User: The target is a Fido domain-containing protein from Lactobacillaceae, possibly just one domain of it, and the binder is a nanobody.

Target sequence: MRYLKAEELIAVNTAVLMGTAEKSRIHNAKGLASIIALPQQAFFDIEAYPEINEKIGIVFIKIINLHPFEDGNKRTAVMAAVIMAKLNGFQIDFSNHEIAELALRVAKTDESELNYEDVYVAFDQHLHQLG

Starting nanobody: QLQLVESGGGLVQAGGSMRLSCAASGSISKLYIGWHRQAPGKQRELVAAIRLSATNADDSVKGRFTISRDNTKNTVYLQMNSLKVEDTAVYYCARIVVRGEDPLPYWGQGTQVTVSS

Where does the nanobody sit?

Expert: It covers a target loop carrying F43, F44, I46, A48, Y49 and P50, and reaches the acidic target residues E51, E54 and E117. Every structure and outcome here is computed, with nothing measured. Numbering is sequential along each chain, rather than following an antibody scheme.

User: How does R51K/E101A compare with the start?

Expert: Binder R51, in CDR2, lies against target I46 and P50 and forms a salt bridge with E54. Binder E101, in CDR3, hydrogen-bonds to target S34. The mutant ranks higher and becomes the running best, carrying both swaps forward. Lysine keeps arginine's contacts, alanine only grazes target Q41, and the backbone of binder G100 gains a hydrogen bond to that glutamine. A smaller side chain may let CDR3 settle, but neither swap is isolated.

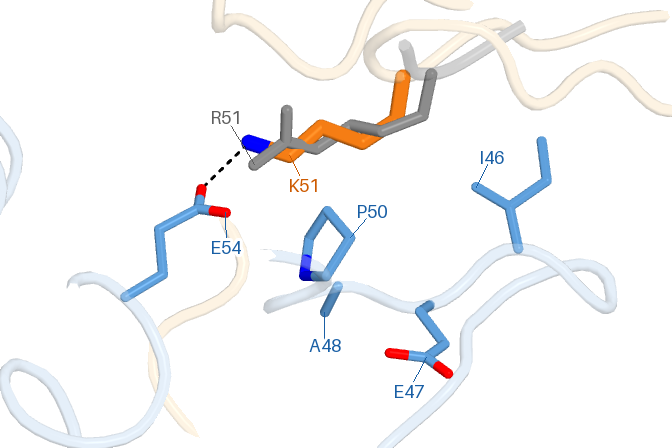
R51K is shown with the old side chain gray, the new one orange, and target residues including I46, P50 and E54 blue. In every panel, a dashed line is a polar contact in that particular model; the discussion ignores those that don't recur across predictions.

User: What about K30R/I50W?

Expert: In CDR1, binder K30 makes a salt bridge with target E51, while I50 in CDR2 just brushes target I46. Predicted affinity falls steeply, and no reliable pose emerges. With so little target contact, position 50 may instead support CDR2, where tryptophan could be too bulky, though either swap could be responsible.

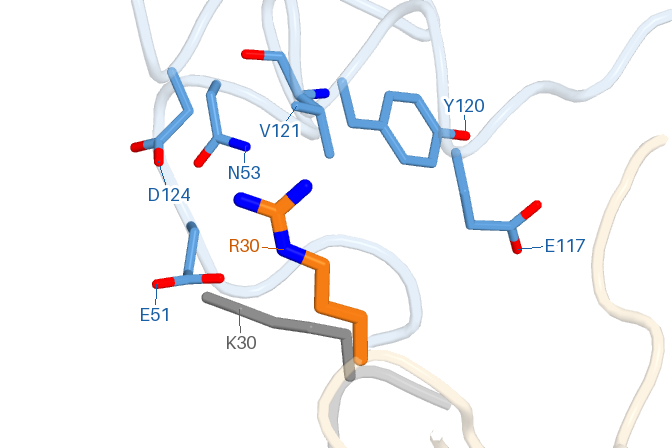
K30R is overlaid on the earlier design's pose near target E51, E117 and Y120.

User: What does Y32L/P103G do?

Expert: Y32 in CDR1 rests against target F43 and I46 and hydrogen-bonds to the F43 backbone. P103 in CDR3 also meets F43. The pair ranks lower than the running best. Leucine touches target F43 and A48 without the hydrogen bond, glycine makes no lasting contact, and neighboring contacts rearrange. Removing both rings plausibly loosens the fit around F43.

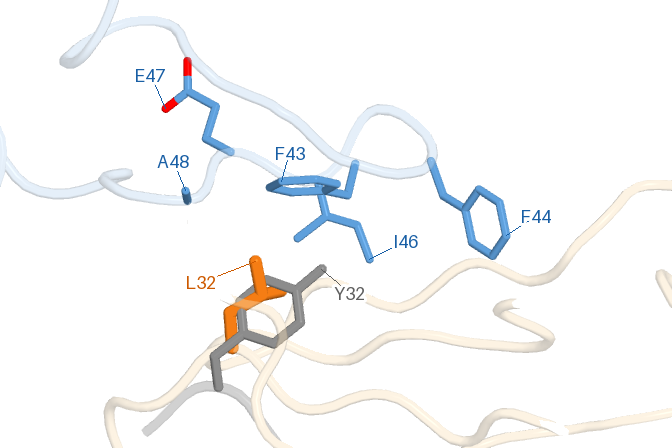
Y32L appears beside target F43, I46 and A48.

User: And N56E/R99L?

Expert: N56 in CDR2 touches target F44 and I46 and hydrogen-bonds to the F44 backbone. R99 in CDR3 lies against target Y116 and hydrogen-bonds to the E111 and L114 backbones, while its own backbone bonds to target K62. This mutant ranks far lower and cannot be placed with confidence. Leucine lacks arginine's side-chain hydrogen-bond donors, and glutamate brings negative charge to an acidic loop, so both may contribute.

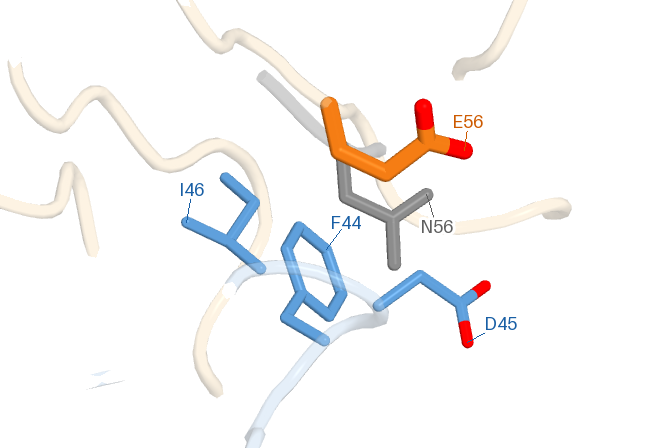
N56E is drawn with target F44, D45 and I46.

User: How does V98I fare?

Expert: V98 in CDR3 contacts target A48, and its backbone hydrogen-bonds to target Y49. Predicted affinity rises, so V98I joins the running best. Isoleucine keeps those contacts and also reaches target F43. The added nonpolar packing likely outweighs the loss of the bond between binder G100 and target Q41.

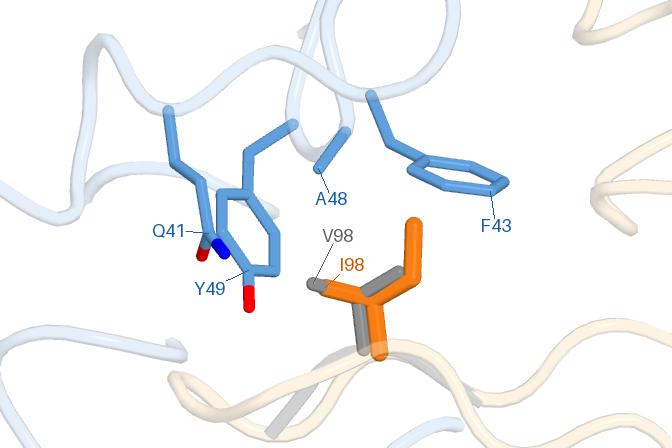
V98I is shown among target Q41, F43, A48 and Y49.

User: What happens with L31V/I50L?

Expert: L31 in CDR1 has no persistent target contact, and binder I50 only skims target I46. Predicted affinity falls sharply, with no dependable pose. The contacts do not explain this, although these residues might shape the binder's own loops.

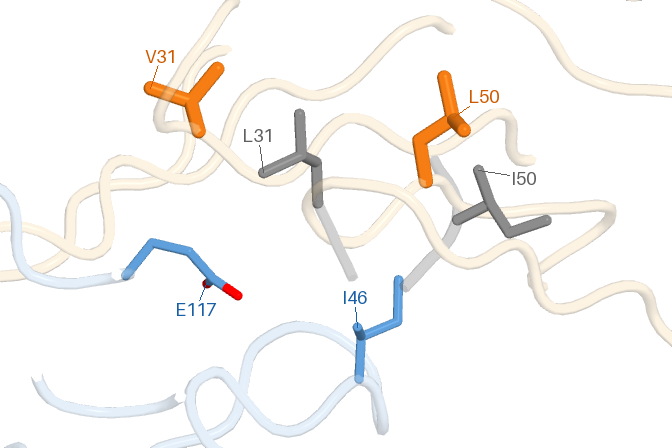
L31V/I50L appears with target I46 and E117.

User: And Y32K/G100T?

Expert: Binder Y32 sets its ring against target F43 and I46, while G100 in CDR3 makes a backbone hydrogen bond to target Y49. The mutant ranks far lower, and its placement is uncertain. Lysine may put a charge in a nonpolar patch, and threonine may distort a turn suited to glycine.

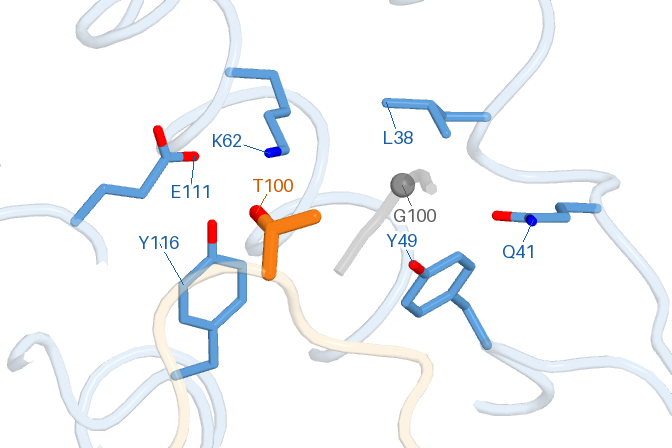
G100T is superimposed on the earlier design's pose near target Q41, Y49 and K62.

User: What about G100T/P103V?

Expert: Binder G100 bonds to target Y49, and binder P103 leans on target F43. There is a large fall in predicted affinity. Threonine hydrogen-bonds to target K62 instead, and valine has no stable contact. The new bond apparently cannot make up for the lost hold on the target loop.

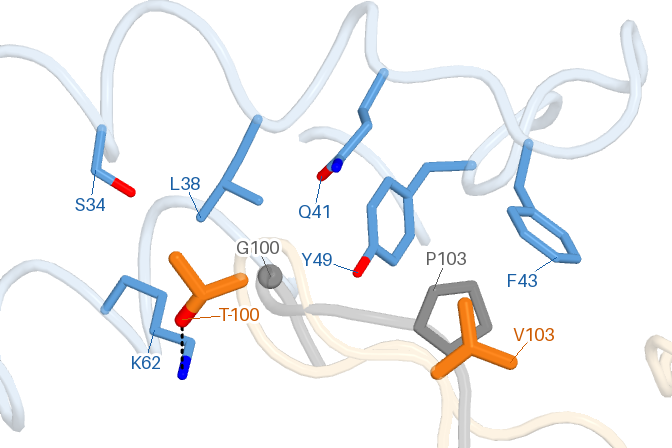
G100T/P103V is drawn with target F43, Y49 and K62.

User: How does A57W/P103L compare?

Expert: A57 in CDR2 scarcely reaches target F44, while binder P103 meets target F43. This pair ranks lower. Tryptophan still only grazes F44, so its bulk seems to add little. Leucine touches F43, but binder Y32, L46 and I96 stop packing against that ring.

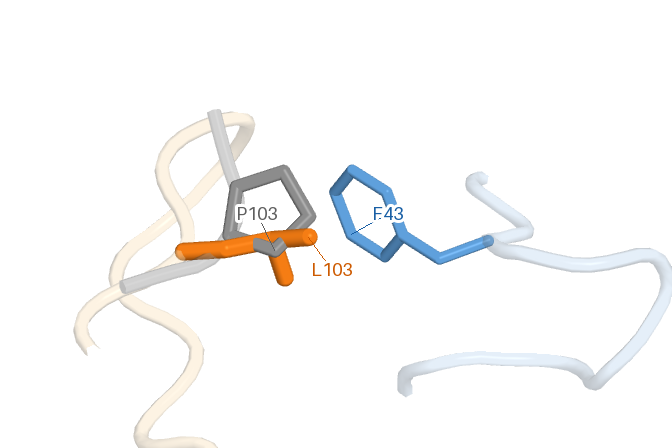
P103L is shown beside target F43.

User: What does K51H do?

Expert: Binder K51 runs along target I46 and P50 and pairs its charge with E54. Predicted affinity falls. Histidine retains only the P50 contact, probably because it is shorter and mostly uncharged.

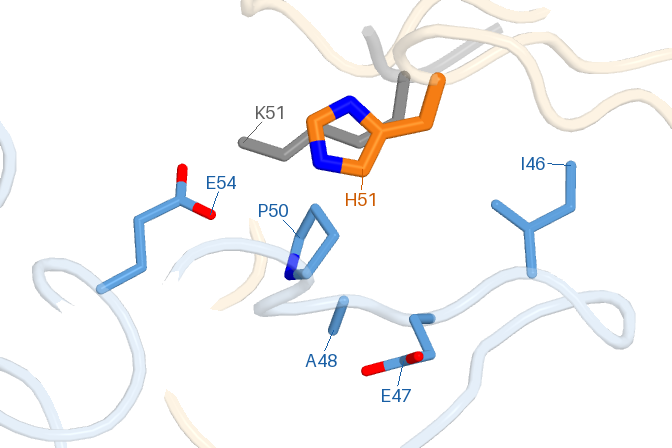
K51H appears with target I46, P50 and E54.

User: And P103L alone?

Expert: The binder's proline rests on target F43. The ranking is essentially unchanged, and the running best keeps proline. Leucine contacts F43 while binder Y32, L46 and I96 again lose their packing there. That trade seems tolerable, which points to A57W as the cost in the earlier pair.

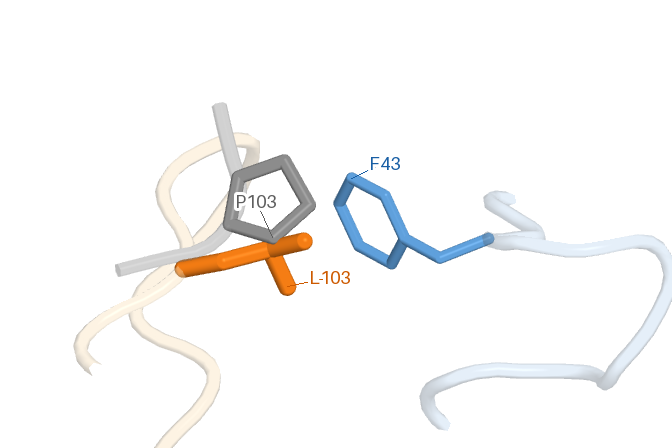
Target F43 is drawn next to P103L.

User: What about I50L/I98L?

Expert: Binder I50 lightly touches target I46. Binder I98 meets target F43 and A48, with a backbone bond to Y49. The mutant ranks far lower and yields no trustworthy pose. Both swaps preserve size and move a branch point, suggesting that shape matters at one or both positions.

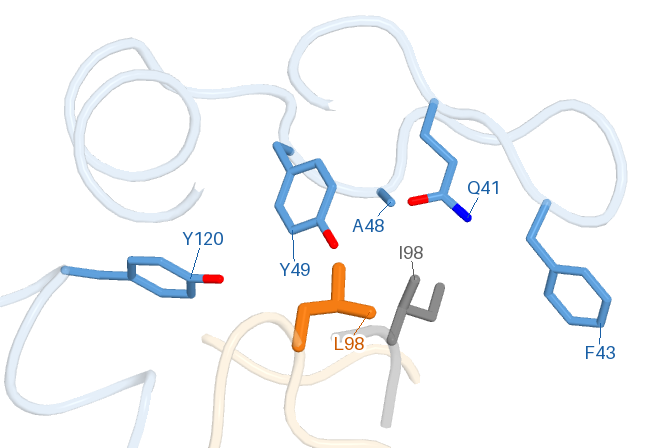
I98L is laid onto the earlier design's pose beside target F43, A48 and Y49.

User: How does K30N/K51W fare?

Expert: Binder K30 and K51 form salt bridges with target E51 and E54, respectively. Predicted affinity falls a long way, leaving the pose unresolved. Losing both positive charges beside this acidic patch is a likely cause, and tryptophan may also crowd it.

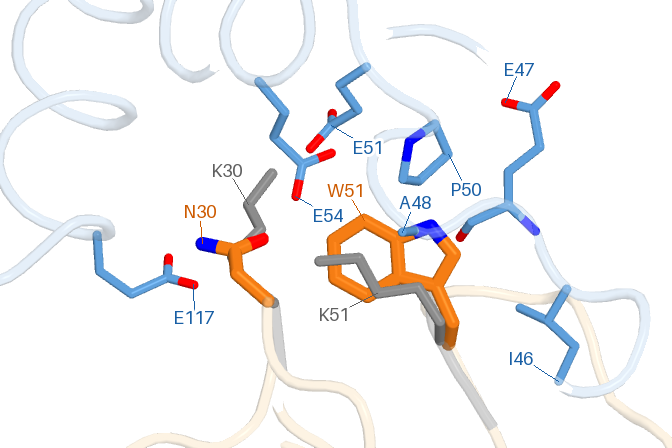
K30N/K51W is overlaid on the earlier design's pose near target P50, E51 and E54.

User: And Y32F/K51Y?

Expert: Binder Y32 hydrogen-bonds to the target's F43 backbone, and binder K51 pairs with target E54. The result ranks lower. Both new residues keep the old packing, but phenylalanine loses the hydrogen bond, and tyrosine replaces the salt bridge with a hydrogen bond. Binder K30 also loses its bridge to target E51, so weaker charge pairing may be the cause.

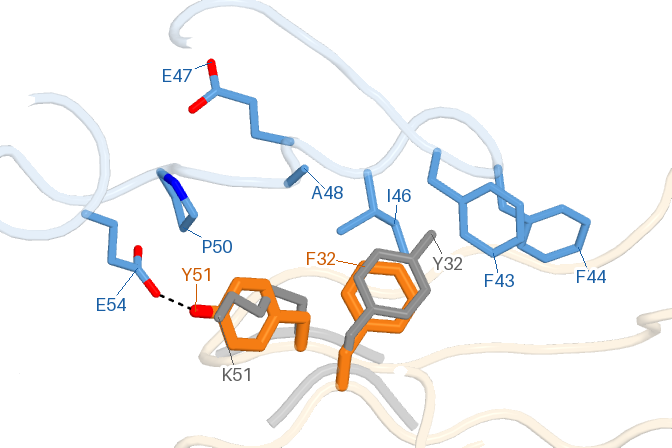
Y32F/K51Y is shown with target F43, I46, P50 and E54.

User: What happens with K51Y/I98L?

Expert: Binder K51 bridges to target E54, while binder I98 touches target F43 and A48 and bonds to Y49. This mutant ranks far below the running best. Tyrosine again hydrogen-bonds to E54, and binder K30 and L52 lose target E51. Leucine keeps the packing but drops the backbone bond to Y49, which may compound the lost salt bridges.

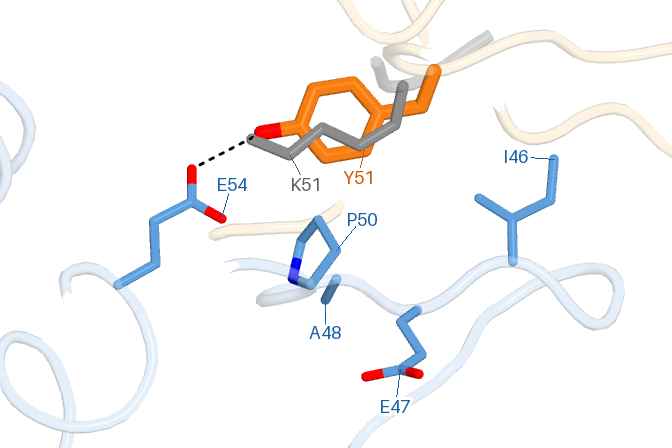
K51Y appears beside target I46, P50 and E54.

User: What does G100A do?

Expert: Binder G100 holds target Y49 through a backbone hydrogen bond. Predicted affinity falls greatly. Alanine has no consistent contact, binder I98 loses target F43 and Y49, and binder P103 loses F43, although binder A101 now touches target E111. Even a methyl group seems to displace CDR3, perhaps because the turn needs glycine's small size or backbone freedom. Both G100T mutants fit that reading.

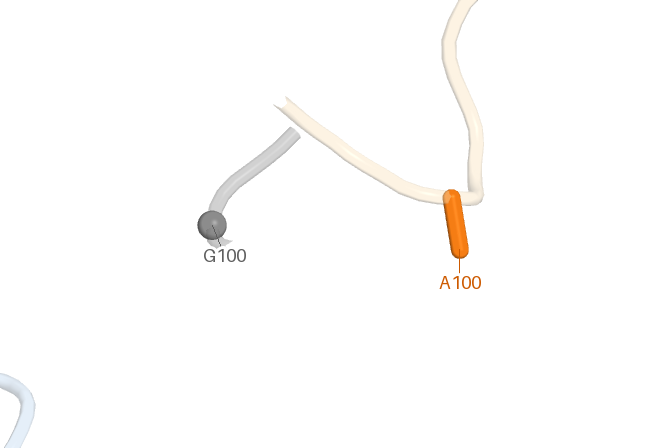
G100A is shown with the old binder laid onto the new pose and no target residue near enough to draw.

User: How about Y32F/I98F?

Expert: Binder Y32 contacts target F43 and I46 and bonds to the F43 backbone, while binder I98 lies against target F43 and A48. The mutant ranks higher, and both swaps enter the running best. Binder F32 gives up the hydrogen bond but adds target A48. Binder F98 keeps its backbone bond to target Y49 and now packs against that residue too, and binder R99 gains target S112. Broader aromatic packing probably helps, though neither swap can be credited alone.

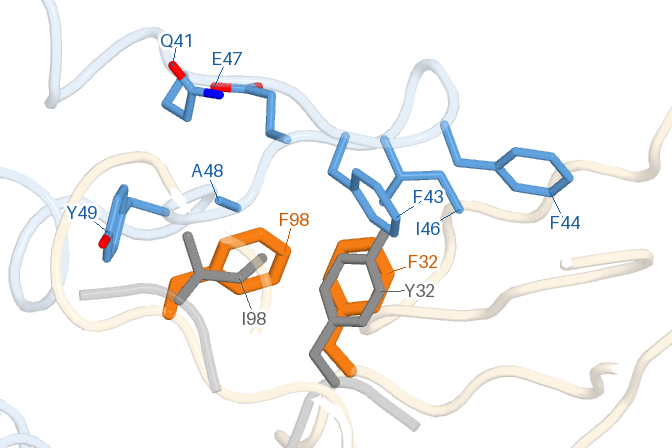
Y32F/I98F is drawn among target F43, I46, A48 and Y49.

User: Which design is best overall?

Expert: The nanobody carrying Y32F/R51K/V98F/E101A ranks far higher than the start, and its interface is predicted with confidence.

Its sequence: QLQLVESGGGLVQAGGSMRLSCAASGSISKLFIGWHRQAPGKQRELVAAIKLSATNADDSVKGRFTISRDNTKNTVYLQMNSLKVEDTAVYYCARIVFRGADPLPYWGQGTQVTVSS

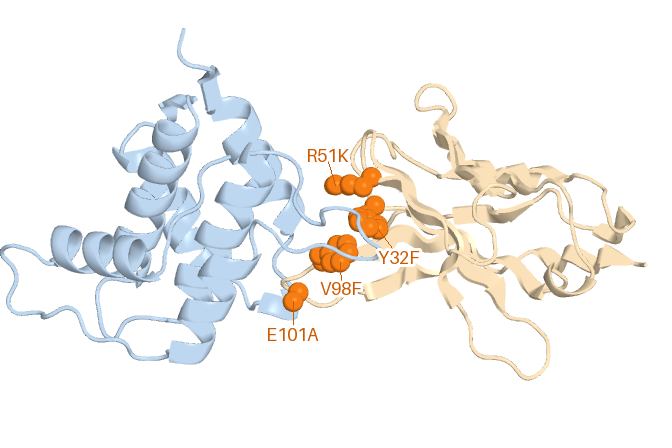
The whole complex shows the target in pale blue and the binder in pale orange, with side chains that differ from the start as orange spheres.

User: What does this target want from a binder?

Expert: The predictions favor a close nonpolar fit around target F43, supplied by binder F32, L46, I96, F98 and P103. Binder position 98 does better with isoleucine than valine, and best with phenylalanine alongside F32, while position 103 tolerates leucine. Binder L46, A49, N56 and D58 surround target F44.

They also favor positive side chains facing the target's acids, with binder K30, K51 and R95 meeting target E51, E54 and E117. In CDR3, they favor glycine at 100, and the best design keeps R99 for its hydrogen bonds to the target backbone.

On the binder, the clearest things to avoid are a side chain at 100 and a ring in place of K51. Evidence from paired swaps also cautions against replacing I50, putting leucine at 98 or tryptophan at 57, removing the aromatic ring at 32, and changing N56 and R99 together.